Client: The target is a DUF3347 domain-containing protein from Bacteroidota: MKLFNLLFATTFLVLASCNNNKNKAAVNPDQPKTEVKKEAATDTHEHEEDKGPVTLDNGKKWKANPETLTGINKMIQLTQDGLANKMSAATLKGSLETEFQTIFDKCTMTGEAHNQLHHFLIPLKGLLEKINTNAENTIVLTEMKTYLDTFKNYFD

The starting minibinder is: SEAERVLRRALERVAGGSPEQRRALLEIIENVRRHARDYTRRIFEAWFEWSYKFHFKQRGLDPDSFDKEAFRRLLRRYRRAMRRQ

This is the structural model for those sequences.
């Protein structure tokens, strides 16, 4: 599943559960107790699809809590330190994972800003998983640094 | 409410764990209490899997020493209940 990491970057929405767009307005909109032949009720009301990559809020950045901003900046510094060979791959991966989890543990964002943060974090998680503690990681760390540097384009 | 009943069931499972298991699982519960209404299904599943693994690994715990799937199912139900409120 080497391509799994691309799923979150996700232009593949087209196929997915076929219609991530739930804009079929043709259903009878105001009658919840229609007949019951098929199962309109059996398809879960959980068809909220992730929208793929992070976006702006109509041209404006999302507000992030200070702990999230700090966590991203610490991950940037750790990634730079790894590229400069200042720590072992095992220590680097552990430190990055700790900072990544701290973002989740301290997050106070809500609503769409929170969803958009997770759209940003999912590809970052994929890059973290590629760090090999038994090898050099220049390619993946370069990708991670480039990706992390885009955070400020979407959040402040 | 359904959300309160489900959360109580999740906490009962947590109470059955060792002290370190309880610490790990309470981090997960606290996050879900804050964010259940905001999580889409896919984000919840991705976050749950990562956070469970991290908090068990951080404490030297065997992830199979606890019934992760029963716990996930309860938190999935909690998420649904909170989104309907």

Consultant: All structures here are computer models, and the binding effects are predicted from them rather than measured.

Client: For the first round, true or false: D38E with R83D changes predicted binding very little.

Consultant: False; it deteriorates sharply. Binder Asp38 lies against target Thr110 and His114 and hydrogen-bonds to the backbone of Gly111, while binder Arg83 has no lasting contact. The longer glutamate may not fit that snug site, but the mutant cannot be placed reliably, and either change could be responsible. The starting design remains the running best.

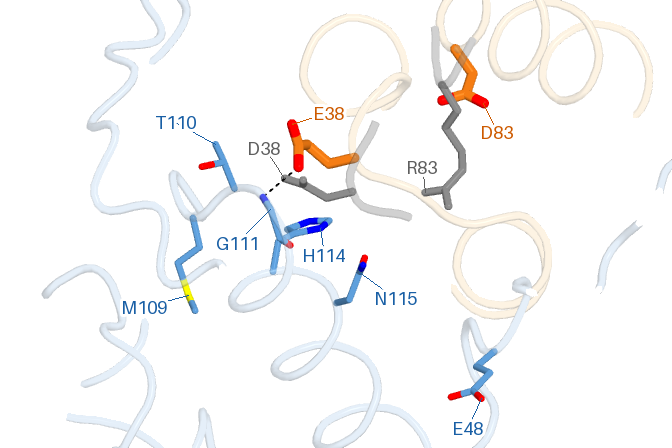
D38E and R83D, with old side chains gray, new ones orange and target residues, including Thr110, Gly111 and His114, blue. Dashes in these pictures mark polar contacts in a single prediction; the discussion ignores those that don't recur across predictions.

Client: Before I put E27D on the order sheet, does it hurt predicted binding?

Consultant: No, it's essentially neutral. Binder Glu27, in helix 2, sits near the similarly charged target Asp105. The shorter aspartate loses that encounter, and binder His35 gains a hydrogen bond to target His114. Neither brings a net benefit, so Glu27 stays.

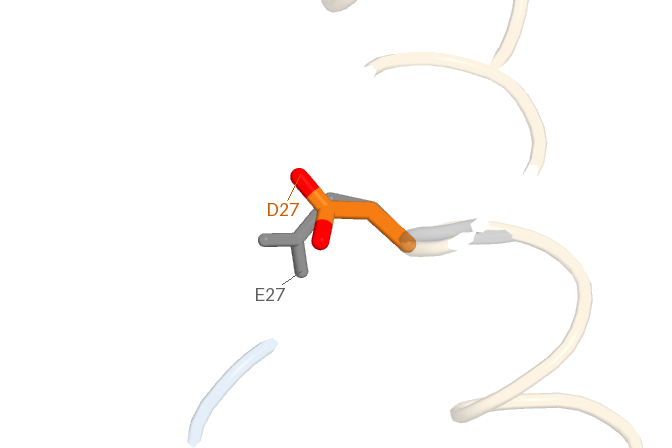
E27D, with no target residue close enough to draw.

Client: Weaker or stronger: the binder with R9E?

Consultant: Neither, by prediction. Binder position 9, in helix 1, has no consistent target contact with either charge, which probably explains the tolerance. The running best is unchanged.

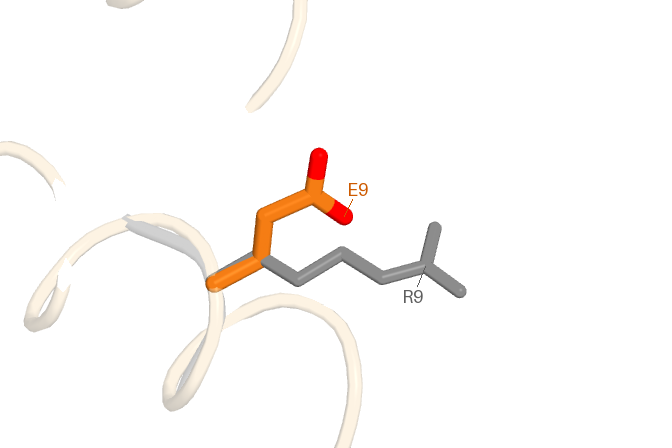
R9E, with no target residue nearby.

Client: True or false: Y39T with F54N leaves predicted binding much as it is.

Consultant: False; it weakens. Binder Tyr39, in a loop, rests on target His114 and His118, whereas threonine only grazes His114. Binder Phe54, in helix 3, covers target Glu97, Thr98 and Gln101; asparagine keeps just Gln101. Losing broad aromatic surfaces is a plausible cause, though their shares can't be separated. Both rings stay.

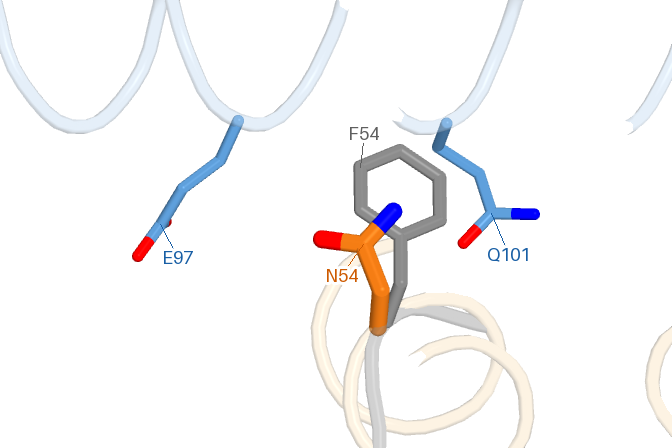
F54N beside target Glu97 and Gln101.

Client: Would ordering R42K cost me any predicted binding?

Consultant: Yes, binding is expected to suffer. At the start of binder helix 3, Arg42 and its lysine replacement both lie against target Asp50. The pose moves, but the contacts don't explain the loss. Keeping the positive charge is apparently not enough, and the mutation is dropped.

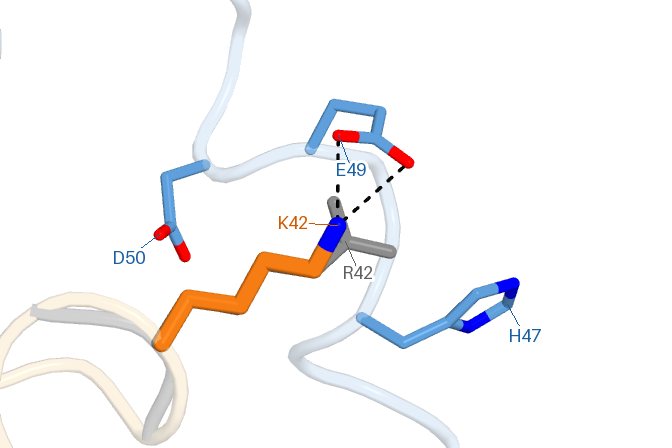
R42K near target His47, Glu49 and Asp50.

Client: Weaker or stronger with H35K, Y39F and R42E?

Consultant: Weaker, in the prediction. Binder His35 nestles against target Cys107 and His114 and hydrogen-bonds to the Cys107 backbone; lysine bonds to the Phe104 backbone instead. Binder Phe39 keeps target His114 but loses His118, as does binder Trp47 lose its hold on His118. Binder Glu42 puts negative charge beside target Asp50. Any of these could contribute, and none is kept.

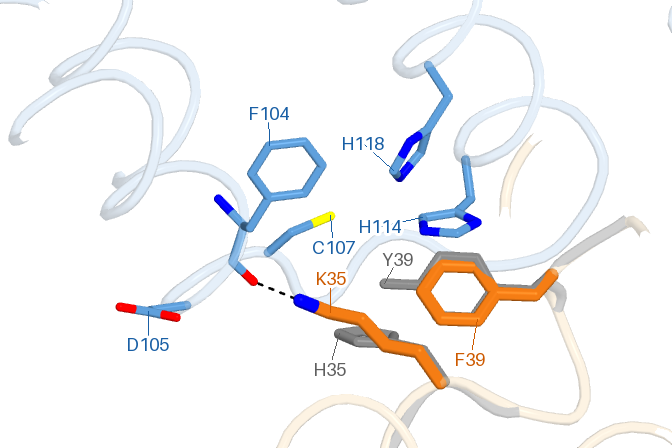
H35K and Y39F among target Phe104, Cys107, His114 and His118.

Client: True or false: N31I, W47V and R83K together barely alter predicted binding.

Consultant: True. Binder Ile31 gives up the asparagine's hydrogen bond to the target Phe104 backbone. Binder Trp47 rests on target Phe104 and His118, while valine merely brushes His118. Binder Lys83 now reaches target Glu46. That gain might offset the losses, or the lost contacts may matter little. The running best stands.

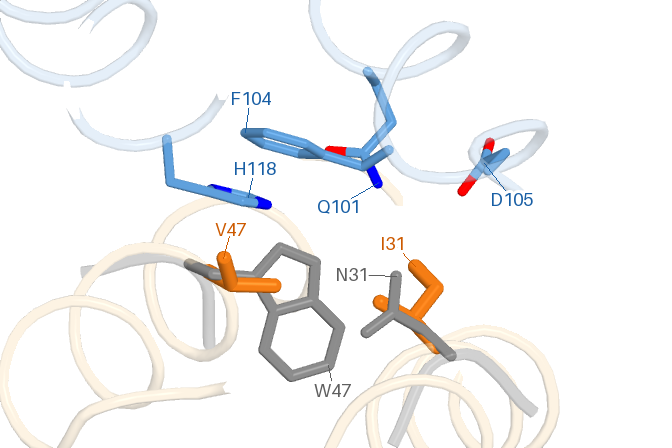
W47V and N31I near target Gln101, Phe104, Asp105 and His118.

Client: Before I order I43Y, W50H and R79Y together, do they hurt predicted binding?

Consultant: Yes, severely. Binder Ile43 fits against target Asp50, Asn115 and His118. Binder Trp50 spans target Glu97, Phe100, Phe104, Lys125, Leu128 and Glu129, and hydrogen-bonds to Gln101. Binder Arg79 forms salt bridges with target Glu46 and Glu48. No dependable pose emerges for the mutant, so crowding at 43, a smaller ring at 50 and lost charge at 79 are only suspects. All are discarded.

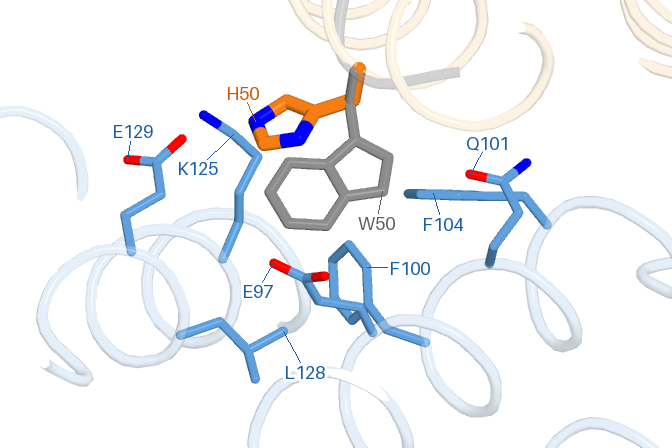
W50H overlaid on the earlier pose, among target Phe100, Gln101, Phe104, Lys125 and Leu128.

Client: Weaker or stronger with E20A?

Consultant: Stronger, as modelled. Neither glutamate nor alanine at binder position 20, in helix 2, holds a target contact. The pose adjusts, and binder His35 gains a hydrogen bond to target His114, but that bond also appeared with the neutral E27D. The effect may be indirect, since alanine favors helices. This becomes the running best.

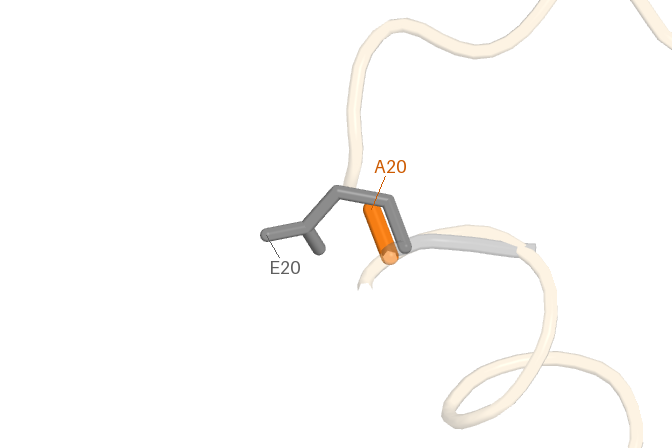
E20A, with no target residue within drawing range.

Client: True or false: R34L, R41E and K57P make little difference to predicted binding.

Consultant: False; it falls steeply. Binder Arg34 hydrogen-bonds to the target backbone at Phe104, Asp105 and Cys107, which a leucine side chain cannot do. Binder Arg41 skims target Glu46, which glutamate might repel. Binder Lys57 pairs with target Glu97, and proline would remove that charge and could distort helix 3. With no credible mutant pose, these remain inferences, and the set is rejected.

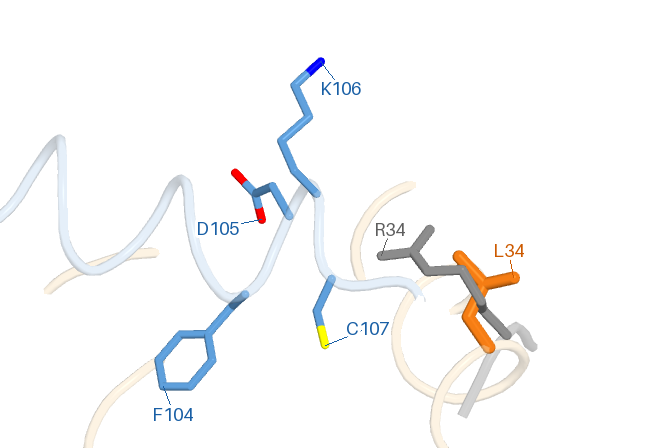
R34L overlaid on the earlier pose, beside target Phe104, Asp105, Lys106 and Cys107.

Client: Would V6I, R42Y and H55W on the order sheet hurt predicted binding?

Consultant: No, they're expected to help. Binder Arg42 by now only grazes target Asp50, whereas tyrosine lies across Asp50, Lys51 and Ile122. Binder Trp55 keeps the histidine's packing against target Gln101 without its hydrogen bond, and binder position 6 stays clear of the target. Binder Asp38 gains a backbone hydrogen bond to target Asn115, while binder Asn31, Arg34 and His35 lose bonds to the target backbone. The tyrosine's wider coverage is an appealing explanation, but it isn't isolated. All three join the running best.

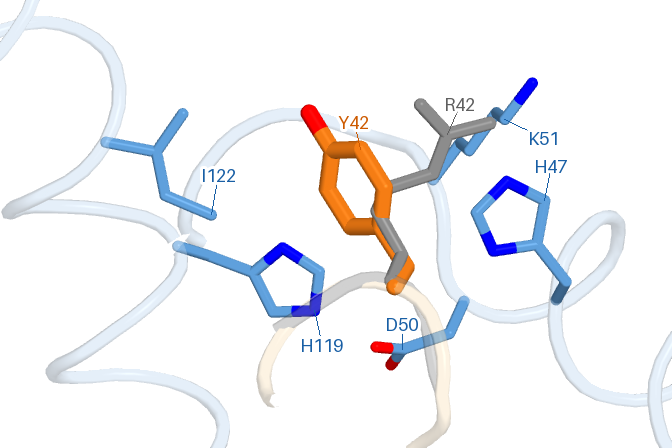
R42Y among target Asp50, Lys51, His119 and Ile122.

Client: Weaker or stronger with R77A?

Consultant: Predicted weaker. Binder position 77, in helix 4, has no stable target contact either way. Yet the pose moves, and hydrogen bonds vanish from binder Arg34, His35 and Asp38 to target Phe104, His114 and Asn115, respectively. That suggests an indirect effect, and Arg77 stays.

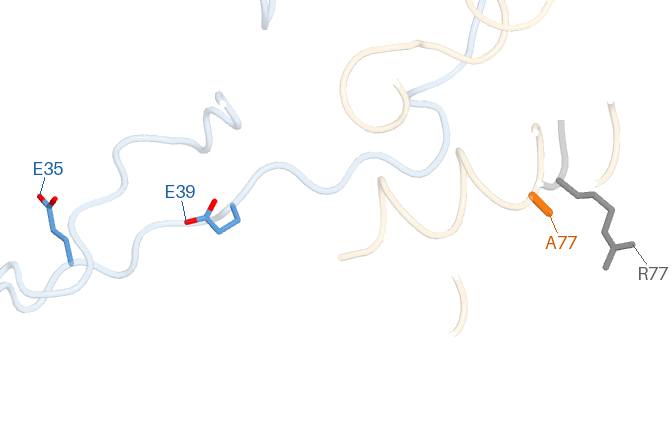
R77A with target Glu35 and Glu39.

Client: True or false: S18T with I43T hardly changes predicted binding.

Consultant: False; it improves. Binder Thr43 keeps the isoleucine's packing against target His118 and His119, and turns the contact with Asn115 into a hydrogen bond. A small branched side chain with a hydroxyl seems suited to this polar spot. Binder Asp38 gains a hydrogen bond to target His114 but loses its backbone bond to Asn115, and binder Arg34 loses its bond to target Phe104. Binder loop position 18 has no regular contact, though it may contribute. Both mutations enter the running best.

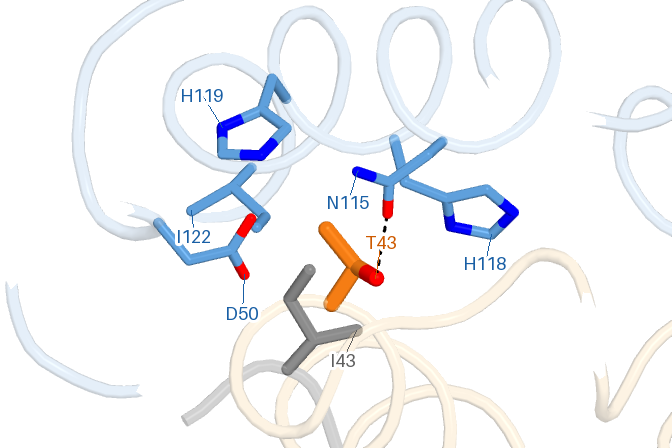
I43T beside target Asn115, His118 and His119.

Client: Before I order R33L, does it hurt predicted binding?

Consultant: Yes, badly. Neither side chain at binder position 33, in helix 2, engages the target steadily. As the pose changes, binder Arg34 and His35 gain bonds to the target backbone, but binder Trp50 loses its packing against target Glu97 and its hydrogen bond to Gln101. Unsettling Trp50 may be the cost, though the link to position 33 is unclear. Arg33 stays.

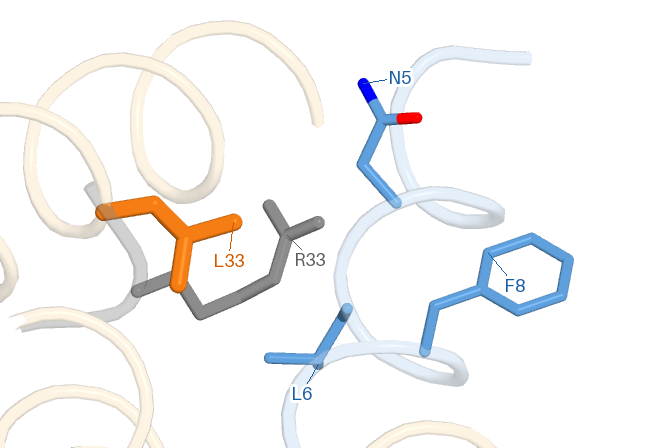
R33L with target Asn5, Leu6 and Phe8.

Client: Weaker or stronger with H35F, K57R and R83L?

Consultant: Much weaker, by prediction. Binder Phe35 still touches target His114 but cannot hydrogen-bond as histidine does. Binder Arg57 fails to keep the lysine's salt bridge to target Glu97, and binder Leu83 loses the one Arg83 now makes with target Glu46. Binder Arg80 also parts from target Asp43, and binder Trp50 from target Leu128. The polar losses probably add up, and the running best is retained.

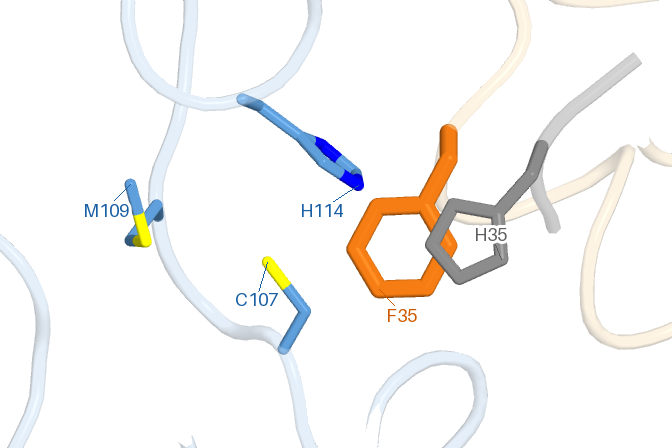
H35F near target Cys107, Met109 and His114.

Client: True or false: H35D, R37Q and Y42I have little effect on predicted binding.

Consultant: False; it deteriorates greatly. The mutations replace binder His35, which bonds to target His114, and binder Tyr42, which covers target Asp50, Lys51, His119 and Ile122. Binder Arg37 has no persistent contact. Smaller side chains might leave both patches exposed, but the mutant's placement is too uncertain to tell. None is carried forward.

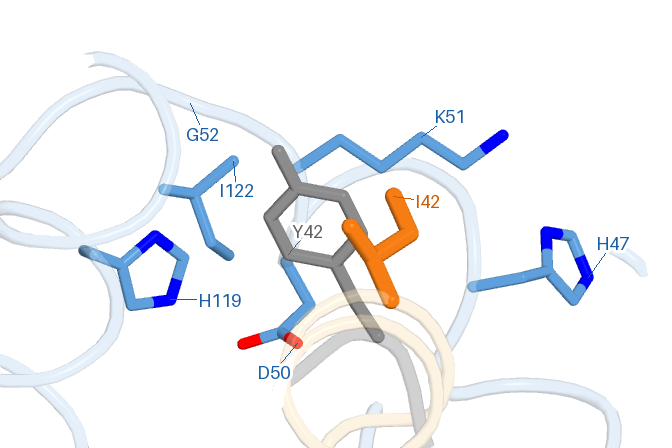
Y42I overlaid on the earlier pose, among target Asp50, Lys51, His119 and Ile122.

Client: If I order R9E on the current running best, does predicted binding suffer?

Consultant: No, it's about the same. Binder position 9 again makes no sustained contact with either charge, so its tolerance seems to survive the other changes. Arg9 stays.

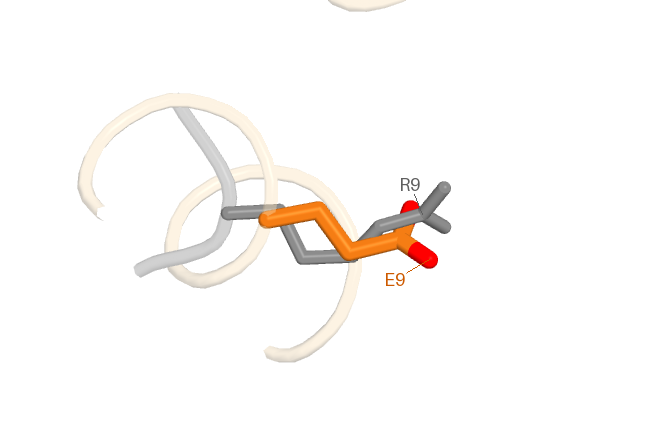
R9E, with no target residue near enough to show.

Client: Weaker or stronger with R41P and M82K?

Consultant: Far weaker, as computed. Binder Arg41 lightly touches target Glu46, and proline brushes target Asp50 instead. Binder position 82 has no firm contact before or after. The binder adopts a different pose, perhaps because proline reshapes the start of helix 3 or lysine disturbs helix 4. Neither is kept.

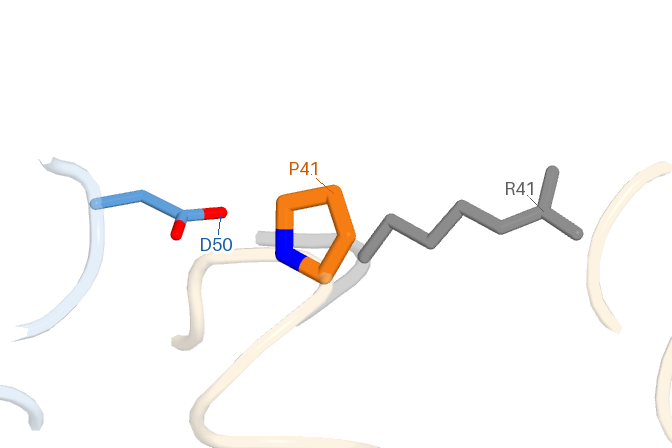
R41P beside target Asp50.

Client: Which design is best overall?

Consultant: The one carrying V6I, S18T, E20A, R42Y, I43T and H55W. It is predicted to bind far better than the start, with a confidently modelled interface.

Its sequence is: SEAERILRRALERVAGGTPAQRRALLEIIENVRRHARDYTRYTFEAWFEWSYKFWFKQRGLDPDSFDKEAFRRLLRRYRRAMRRQ

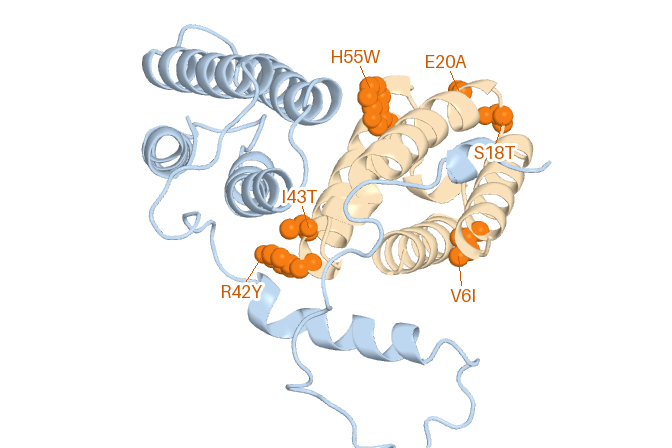
The whole final complex, with the target pale blue, the binder pale orange and side chains that differ from the start as orange spheres.

Client: What does this target want from a binder?

Consultant: The predictions favor aromatic coverage bordered by well-placed polar groups, though much of the evidence comes from combined mutations. Binder Trp50 covers the patch around target Phe100, Phe104 and Leu128, with Phe54 and Trp55 against target Gln101. Binder Tyr39 rests on target His114 and His118, and Tyr42 reaches from target Asp50 to Ile122. Binder Trp47 looks more negotiable.

Around target Gly111, His114 and Asn115, they favor compact hydrogen-bonding side chains: binder His35, Asp38 and Thr43. The target's acidic residues call for positive partners, with binder Lys53 at Glu129, Lys57 at Glu97, Arg79 and Arg83 at Glu46, and Arg80 at Asp43.

The models argue against shrinking the rings at binder 39, 42, 50 and 54, adding bulk at 38 or 43, placing acids opposite target acids, and putting proline in helix 3. Positions without contacts need care too: binder 9 tolerates a charge reversal, yet the predictions favor alanine at 20 and keeping the arginines at 33 and 77.